# Editing a nanobody against a DUF4332 protein

The target is a DUF4332 domain-containing protein from Cyanophyceae.

Target sequence: MTNLQNIPKNSHPLSQLPGIPQEMADKFAASNLTHTHTLLQHCSTPQATETLAHQLQITPPQLKKWVVMANLAQLPSVGCEYCGLLLHAGIISPSQLAQTPFPRLHQQIIRLQVATTRRRDLAPSLQAVQKWVKEARSLVQQS

Starting nanobody, numbered sequentially along the chain: QVQLVESGGGLVQPGRSLRLSCAASGYTFSLAYLAWYRQAPGKQRELVASINLDDDTIYADSVKGRFTISRDNGKNTVYLQMNSLKPEDTAVYYCNVNLFDYWGQGTQVTVSS

The two are predicted to dock like this:
């Protein structure tokens, strides 16, 4: 049972992360890993990530992919909606995002969306990307 | 510290092929976004090709069908196979890792008769 007083406001159910199969969400839940913040706590080092991957019978790179998404999803404007897009566009951490020029990131996201979906009109706006970068800077400064 | 070393450039005649390599140390490619850029004299640096963690590729229109980006995560190496080279491909080619984070020093490709 999650302590209701201690759920961070930017934590999400792991089942909402892009690409998590239901079988995998069930495995996480059986290990009391139901939310992004608890996954991040359990995977604070590479060794901890490798240990958990072995327990879940998945490869460490596969688990690391979801850990990266969980880390990005803690940004309020990114959430579970954009954490996968950021990863596929080349962003693997809030620290990297905080230092990325937002117009160049937006251009890269447009290139990716055109190449994979042919739907430029579905891409996030320049202003949305700017907000992601600002939130990443704030998060990095709190550390 | 991350170091990127490009190799495989040189002087070749039009119509020939070259294969560029970029080997990384201090970084593991498994989730990386990998790209090749080029810069000709007097021009801005432009994207040539990129590949993401799921092997989605992007190519500049000027090289599509002639160039192929690939990677070997076990060797921490990204490749650019350049076929049917043209004088317009003459440039310094740069390896880029993690979307503008890390750049190599560049390797010169000169296509000249």
């Amino acid at each position: 049972m999650t302590n209701l007083q201690n759920i961070p406001k930017n934590s999400h159910p792991l089942s909402q992360l892009p690409g998590i199969p239901q079988e995998m969400a069930d495995k996480f839940a059986a290990s009391n890993l139901t939310h992004t913040h608890t996954l991040l706590q359990h995977c604070s080092t590479p060794q901890a990530t490798e240990t958990l991957a072995h327990q879940l019978q998945i490869t460490p790179p596969q688990l690391k992919k979801w850990v990266v998404m969980a880390n990005l999803a803690q940004l309020p404007s990114v959430g579970c909606e954009y954490c996968g897009l950021l990863l596929h566009a080349g962003i693997i951490s809030p620290s990297q995002l905080a230092q990325t020029p937002f117009p160049r990131l937006h251009q890269q996201i447009i290139r990716l969306q055109v190449a994979t979906t042919r739907r430029r009109d579905l891409a996030p706006s320049l202003q949305a990307v700017q907000k992601w970068v600002k939130e990443a800077r704030s998060l990095v400064q709190q550390s | 510290q991350v170091q990127l070393v490009e190799s495989g450039g040189g002087l070749v005649q039009p119509g020939r092929s070259l294969r560029l390599s970029c080997a990384a140390s201090g970084y593991t490619f498994s989730l990386a976004y990998l790209a090749w850029y080029r810069q000709a004299p007097g021009k801005q640096r432009e994207l040539v090709a990129s590949i993401n963690l799921d092997d989605d590729t992007i190519y500049a229109d000027s090289v599509k069908g002639r160039f192929t980006i690939s990677r070997d995560n076990g060797k921490n190496t990204v490749y650019l196979q350049m076929n049917s080279l043209k004088p317009e491909d003459t440039a310094v080619y740069y390896c880029n890792v993690n979307l503008f984070d890390y750049w190599g020093q560049g390797t010169q490709v000169t296509v000249s008769s």

The structures here are computed, so every effect on binding is a prediction rather than a measurement.

## Asn98 to Lys, Leu99 to Met

In the nanobody's CDR3, Asn98 makes a backbone hydrogen bond to target Gln96, while Leu99 rests against target Gly90 and Gln108. This mutant is predicted to diminish binding sharply relative to the starting design, which remains the baseline. No reliable binding pose emerges. Lysine may be unwelcome near the target's arginines, though neither edit is tested alone.

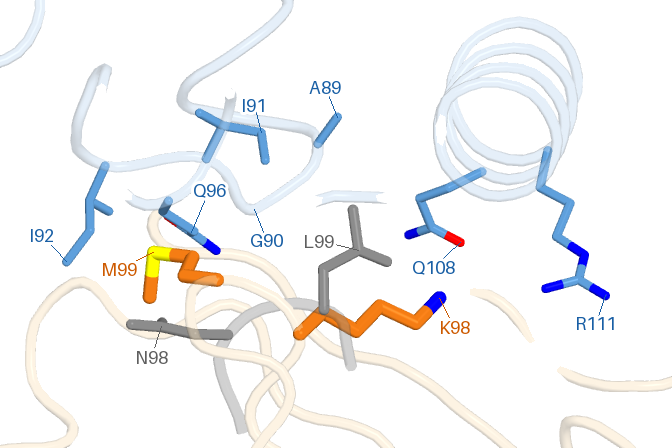
Edits Asn98 to Lys and Leu99 to Met, overlaid on the baseline pose near target Gly90, Gln96 and Gln108, with old side chains gray, new ones orange and target residues blue. These views use one predicted model apiece and draw its polar contacts as dashes; the text goes by what most predictions agree on, which may be fewer bonds.

## Leu31 to Trp, Phe100 to Asp

Leu31 in CDR1 lies against target Lys64 and Lys65, and Phe100 in CDR3 against target Arg104. Replacing both is predicted to diminish binding greatly, with no dependable pose. Tryptophan may be too bulky at 31, or aspartate a poor substitute for the ring at 100.

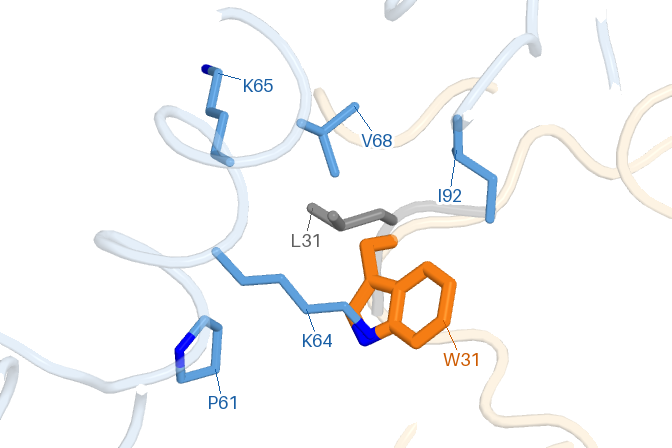
Leu31 to Trp, overlaid on the baseline pose beside target Lys64, Lys65 and Val68.

## Tyr27 to Arg, Leu31 to Phe

Tyr27 in CDR1 only grazes target Ile92, while Leu31 meets the target's lysine pair. The mutant is predicted to diminish binding severely, and its placement is uncertain. Possible causes are crowding at 31 and extra positive charge facing a basic surface.

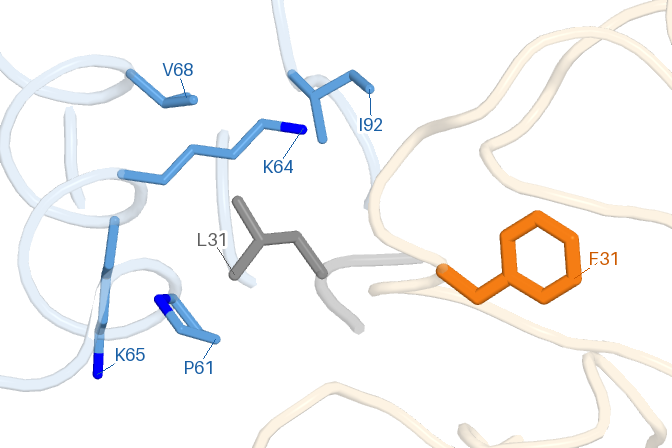
Leu31 to Phe, overlaid on the baseline pose near target Lys64, Lys65 and Ile92.

## Tyr33 to Phe, Asp54 to Tyr

Tyr33 in CDR1 contacts target Ala89, Gly90 and Gln108, hydrogen bonding to the last. Asp54 in CDR2 forms a salt bridge with target Lys65 and a hydrogen bond with His88. Together the edits are predicted to diminish binding heavily. No convincing pose results, perhaps because several polar interactions are disturbed at once.

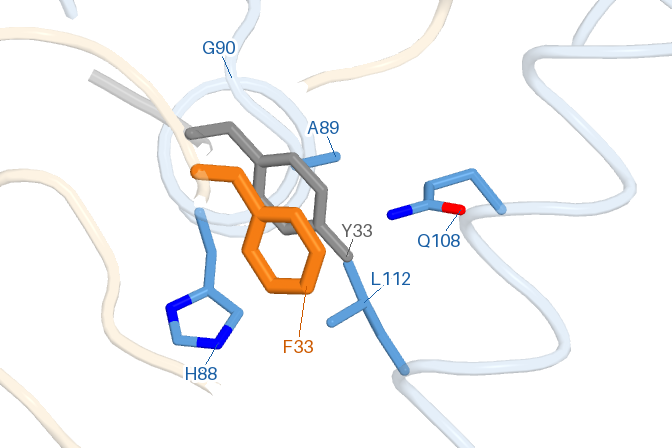
Tyr33 to Phe near target Ala89, Gly90 and Gln108.

## Leu31 to Gln, Phe100 to Tyr

Leu31 touches target Lys64 and Lys65, and Phe100 touches target Arg104. Making both more polar is predicted to diminish binding by a wide margin, leaving the pose unresolved. Glutamine may suit the lysines' hydrocarbon stems less well than leucine, but the added hydroxyl at 100 could also matter.

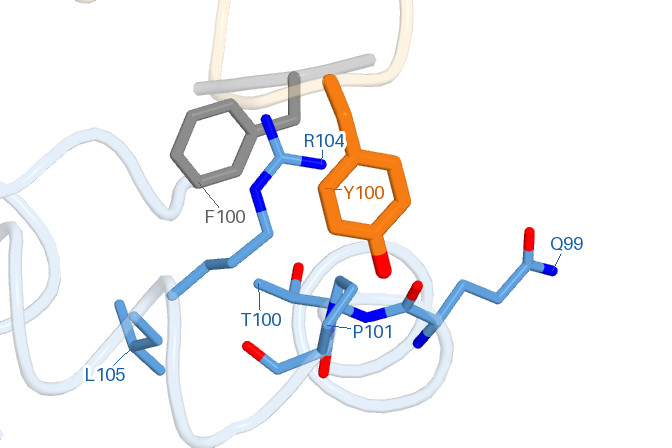
Phe100 to Tyr, overlaid on the baseline pose near target Arg104 and Leu105.

## Tyr33 to Gln, Thr57 to Pro

Tyr33 covers target Ala89, Gly90 and Gln108, whereas Thr57 in CDR2 just brushes target Ala115. This pairing is predicted to diminish binding steeply and yields no trustworthy pose. Glutamine offers less nonpolar surface, and proline may distort the CDR2 backbone.

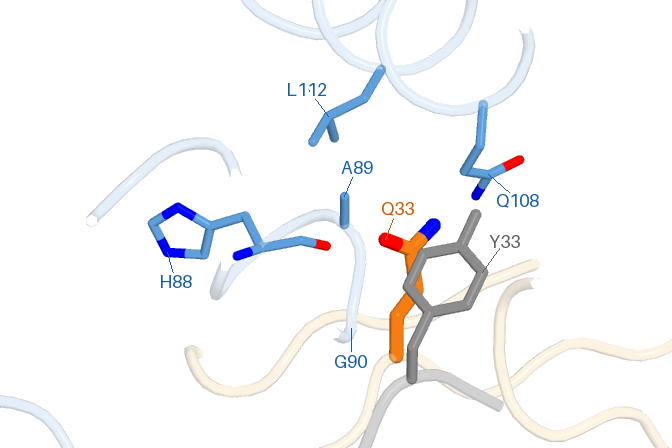
Tyr33 to Gln beside target Ala89, Gly90 and Gln108.

## Leu31 to Pro, Leu53 to Thr, Ile58 to Val

Leu31 sits by the target's lysines. In CDR2, Leu53 contacts target Lys65, Leu87 and His88, and Ile58 contacts target Arg111, Leu112 and Ala115. The triple mutant is predicted to diminish binding drastically, with no settled pose. Every replacement is smaller, so lost hydrophobic contact is a plausible cause.

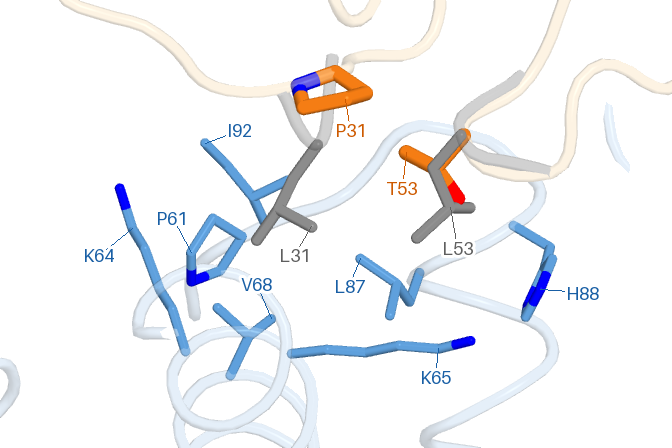
Leu31 to Pro and Leu53 to Thr, overlaid on the baseline pose near target Lys64, Lys65, Leu87 and His88.

## Tyr27 to Trp, Asp54 to Leu, Asp56 to Leu

Tyr27 skims target Ile92, Asp54 pairs with target Lys65 and His88, and Asp56 in CDR2 touches target Thr116. These edits are predicted to diminish binding strongly, and no clear pose is found. Removing both acids may weaken attraction to this basic face of the target.

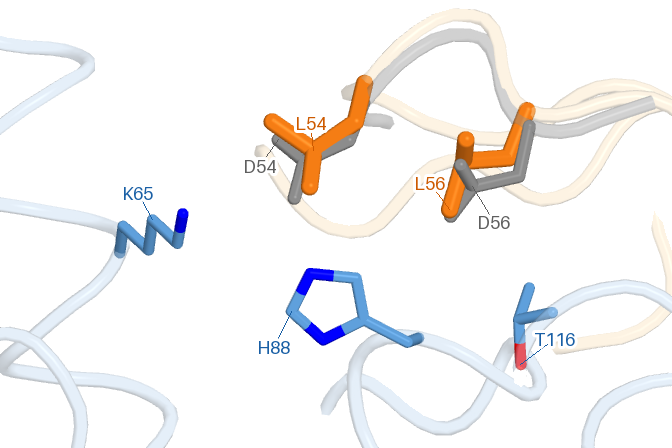
Asp54 to Leu and Asp56 to Leu, overlaid on the baseline pose near target Lys65, His88 and Thr116.

## Ile58 to Lys, Phe100 to Thr

Ile58 leans on target Arg111, Leu112 and Ala115, and Phe100 on target Arg104. Swapping them is predicted to diminish binding greatly, without a reliable pose. Lysine could be repelled by Arg111, and threonine offers Arg104 no aromatic face.

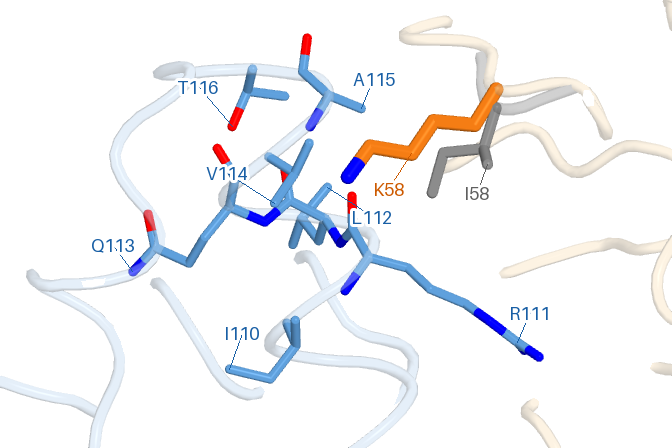
Ile58 to Lys, overlaid on the baseline pose near target Arg111, Leu112 and Ala115.

## Leu53 to Tyr, Asn98 to Gln, Leu99 to Ile

Leu53 nestles against target Lys65, Leu87 and His88. Asn98 bonds through its backbone to target Gln96, and Leu99 meets target Gly90 and Gln108. The combination is predicted to diminish binding sharply. The pose is uncertain, so contacts cannot explain why these fairly mild edits cost so much.

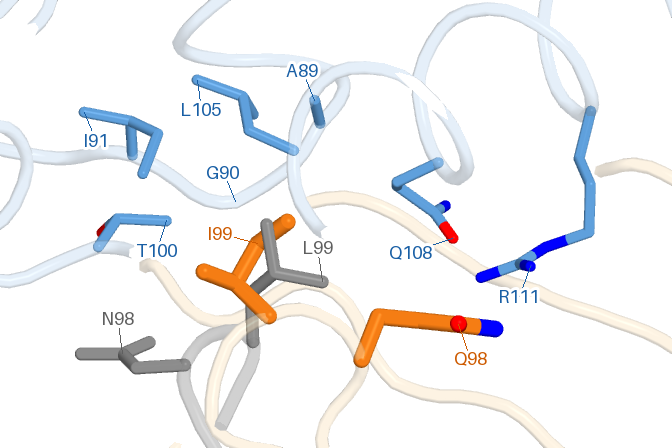
Asn98 to Gln and Leu99 to Ile near target Gly90, Leu105 and Gln108.

## Tyr33 to Leu, Leu99 to Met

Both old residues touch target Gly90 and Gln108, and Tyr33 also contacts Ala89 and hydrogen bonds to Gln108. This mutant is predicted to boost binding and becomes the baseline.

Leu33 keeps the same neighbors without the hydrogen bond, so that bond appears dispensable. Met99 trades target Gly90 for Leu105, plausibly a better hydrophobic partner. Its presence here also casts suspicion on Lys98 in the first mutant, although position 33 differs too.

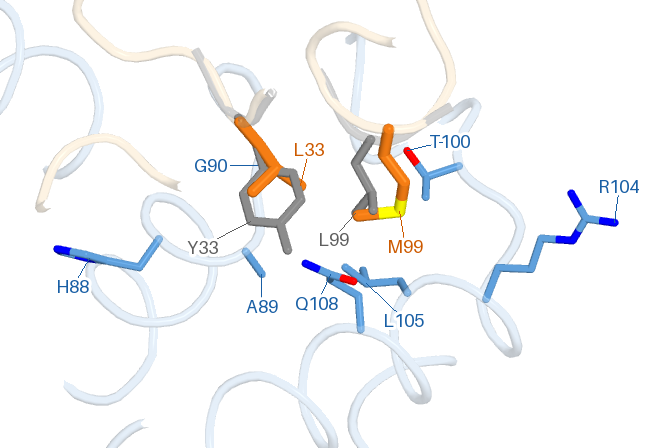
Tyr33 to Leu and Leu99 to Met near target Ala89, Gly90, Leu105 and Gln108.

## Leu31 to Asp, Leu53 to Ala

Leu31 contacts target Lys64 and Lys65, and Leu53 contacts target Lys65, Leu87 and His88. Against the new baseline, the pair is predicted to diminish binding severely, with no credible pose. Any attraction between aspartate and the lysines seems insufficient to offset the loss of both leucines.

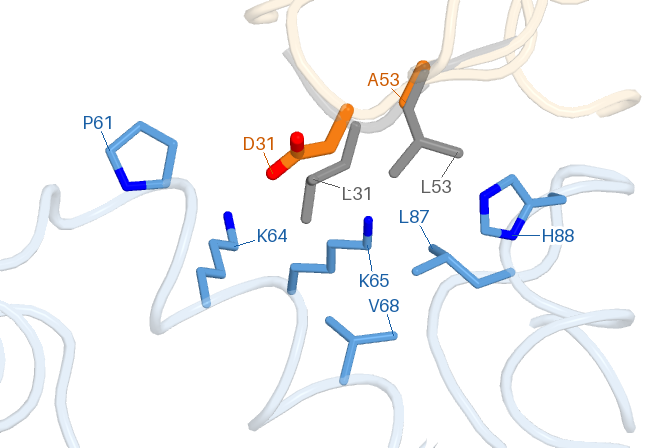
Leu31 to Asp and Leu53 to Ala, overlaid on the baseline pose near target Lys64, Lys65, Leu87 and His88.

## Leu53 to Phe, Asn98 to Gly

Leu53 lies across target Lys65, Leu87 and His88, while the Asn98 backbone bonds to target Gln96. The edits are predicted to boost binding, and both carry forward.

Phe53 has the same partners and may cover them more fully. Gly98 keeps the hydrogen bond, which needs no side chain. The earlier Tyr53 mutant may have suffered from its hydroxyl or from its accompanying edits.

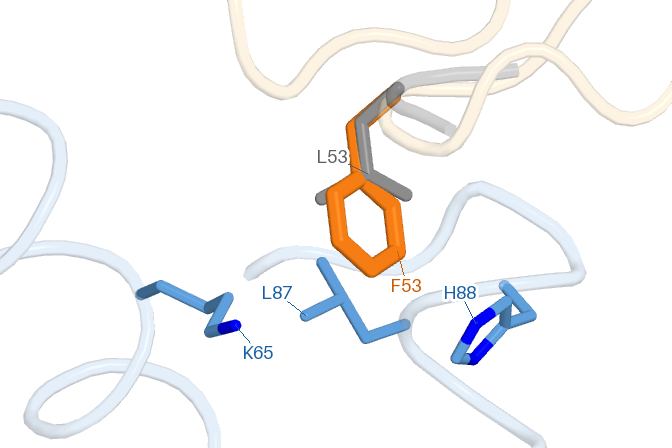
Leu53 to Phe against target Lys65, Leu87 and His88.

## Ser30 to Val, Thr57 to Trp

Ser30 in CDR1 has only a glancing contact with target Pro61, as does Thr57 with target Ala115. This mutant is predicted to diminish binding greatly, so the baseline stands. Val30 settles against Pro61, Trp57 still hardly reaches Ala115, and the nanobody shifts on the target. That shift may be the cost, but the local contacts do not explain it.

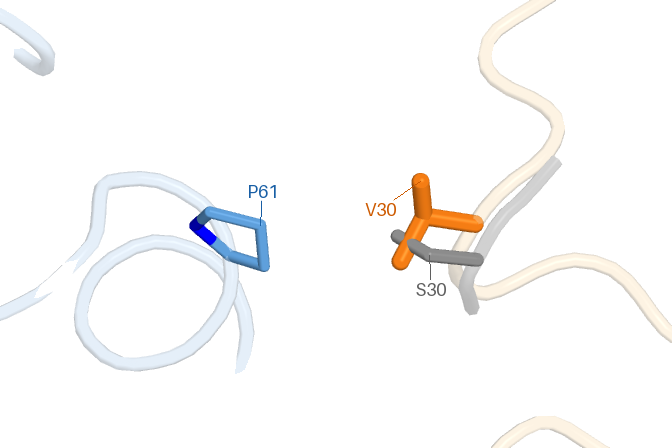
Ser30 to Val beside target Pro61.

## Ser30 to Asp, Asp56 to Ile

Ser30 grazes target Pro61, and Asp56 now touches target Leu112 and Thr116. Changing both is predicted to boost binding, giving a new baseline.

Asp30 forms a salt bridge with target Lys64, and Ile56 keeps its neighbors with a side chain that probably suits Leu112 better. Elsewhere, Leu31 reaches target Leu87, Met99 reaches target Ile91, and Ser50 hydrogen bonds to target Gln108, while Asp54 loses hold of target His88. Unlike the earlier Leu56 mutant, this one preserves the net charge, which may help.

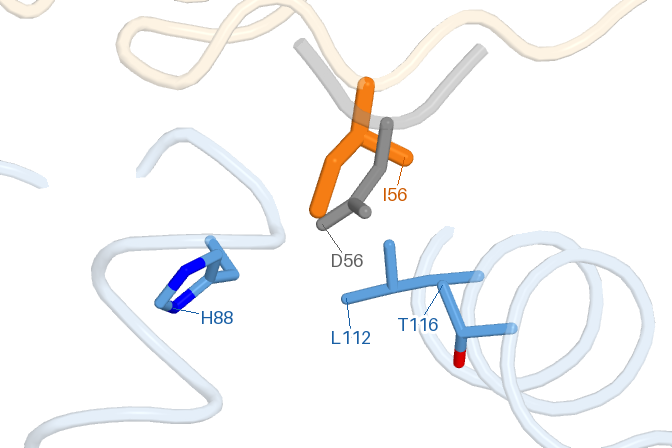
Asp56 to Ile near target Leu112 and Thr116.

## Met99 to Leu, Phe100 to Trp, Asp101 to Ala

In the baseline's CDR3, Met99 contacts target Ile91, Thr100, Arg104, Leu105 and Gln108, with a backbone hydrogen bond to Arg104. Phe100 now lies against target Gln96, and Asp101 forms a salt bridge with target Arg104. The mutant is predicted to boost binding, and all three edits are kept.

Leu99 retains only target Thr100, Leu105 and Gln108, and Ala101 makes no lasting contact. Trp100 rests on target Arg104. A broad ring against arginine may outweigh the lost polar bonds, though no mutant isolates that effect.

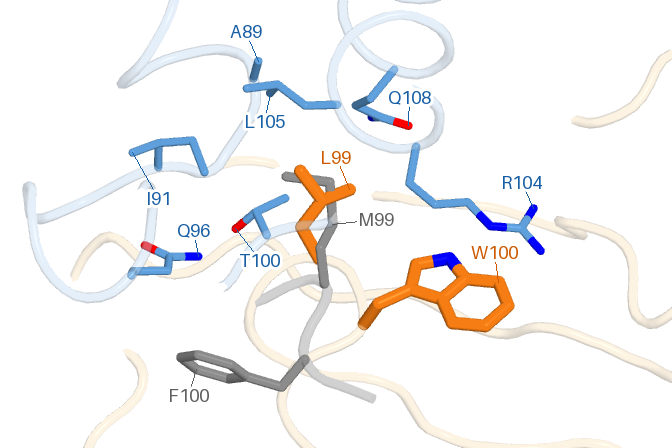
Met99 to Leu and Phe100 to Trp near target Thr100, Arg104, Leu105 and Gln108.

## The resulting design

That last mutant is the best overall, predicted to bind far better than the start and with a confidently modeled interface. It carries Asp30, Leu33, Phe53, Ile56, Gly98, Trp100 and Ala101, with position 99 back at leucine.

Final sequence: QVQLVESGGGLVQPGRSLRLSCAASGYTFDLALLAWYRQAPGKQRELVASINFDDITIYADSVKGRFTISRDNGKNTVYLQMNSLKPEDTAVYYCNVGLWAYWGQGTQVTVSS

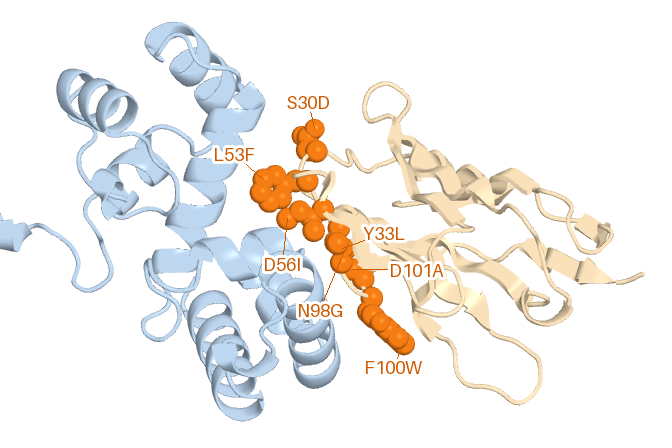
The final complex, with the target pale blue, the nanobody pale orange and side chains that differ from the start as orange spheres.

## What this target wants

The predictions favor hydrophobic side chains across a basic surface. On one side, the nanobody's Leu31 meets target Lys64, Val68 and Leu87, and Phe53 covers target Lys65, Leu87 and His88. Ile56, Ile58 and framework Leu47 share the target patch formed by Arg111, Leu112 and Thr116. Leu33 and Leu99 flank target Gln108, with Leu99 also reaching Leu105, and Trp100 gives target Arg104 an aromatic partner.

The favored polar contacts are an acid at 30 for target Lys64, and hydrogen bonds from Ser50 to target Gln108, Asn52 to the target's His88 backbone, and the Gly98 backbone to target Gln96.

The predictions argue against adding positive charge, replacing Leu31, shrinking 53 or 58, dropping the ring at 100, or putting proline or tryptophan at 57. Mutants replacing Asp54 also fare badly, although it has no steady contact in the final model. Because every mutant combines edits, these warnings apply more firmly to the combinations than to any single residue.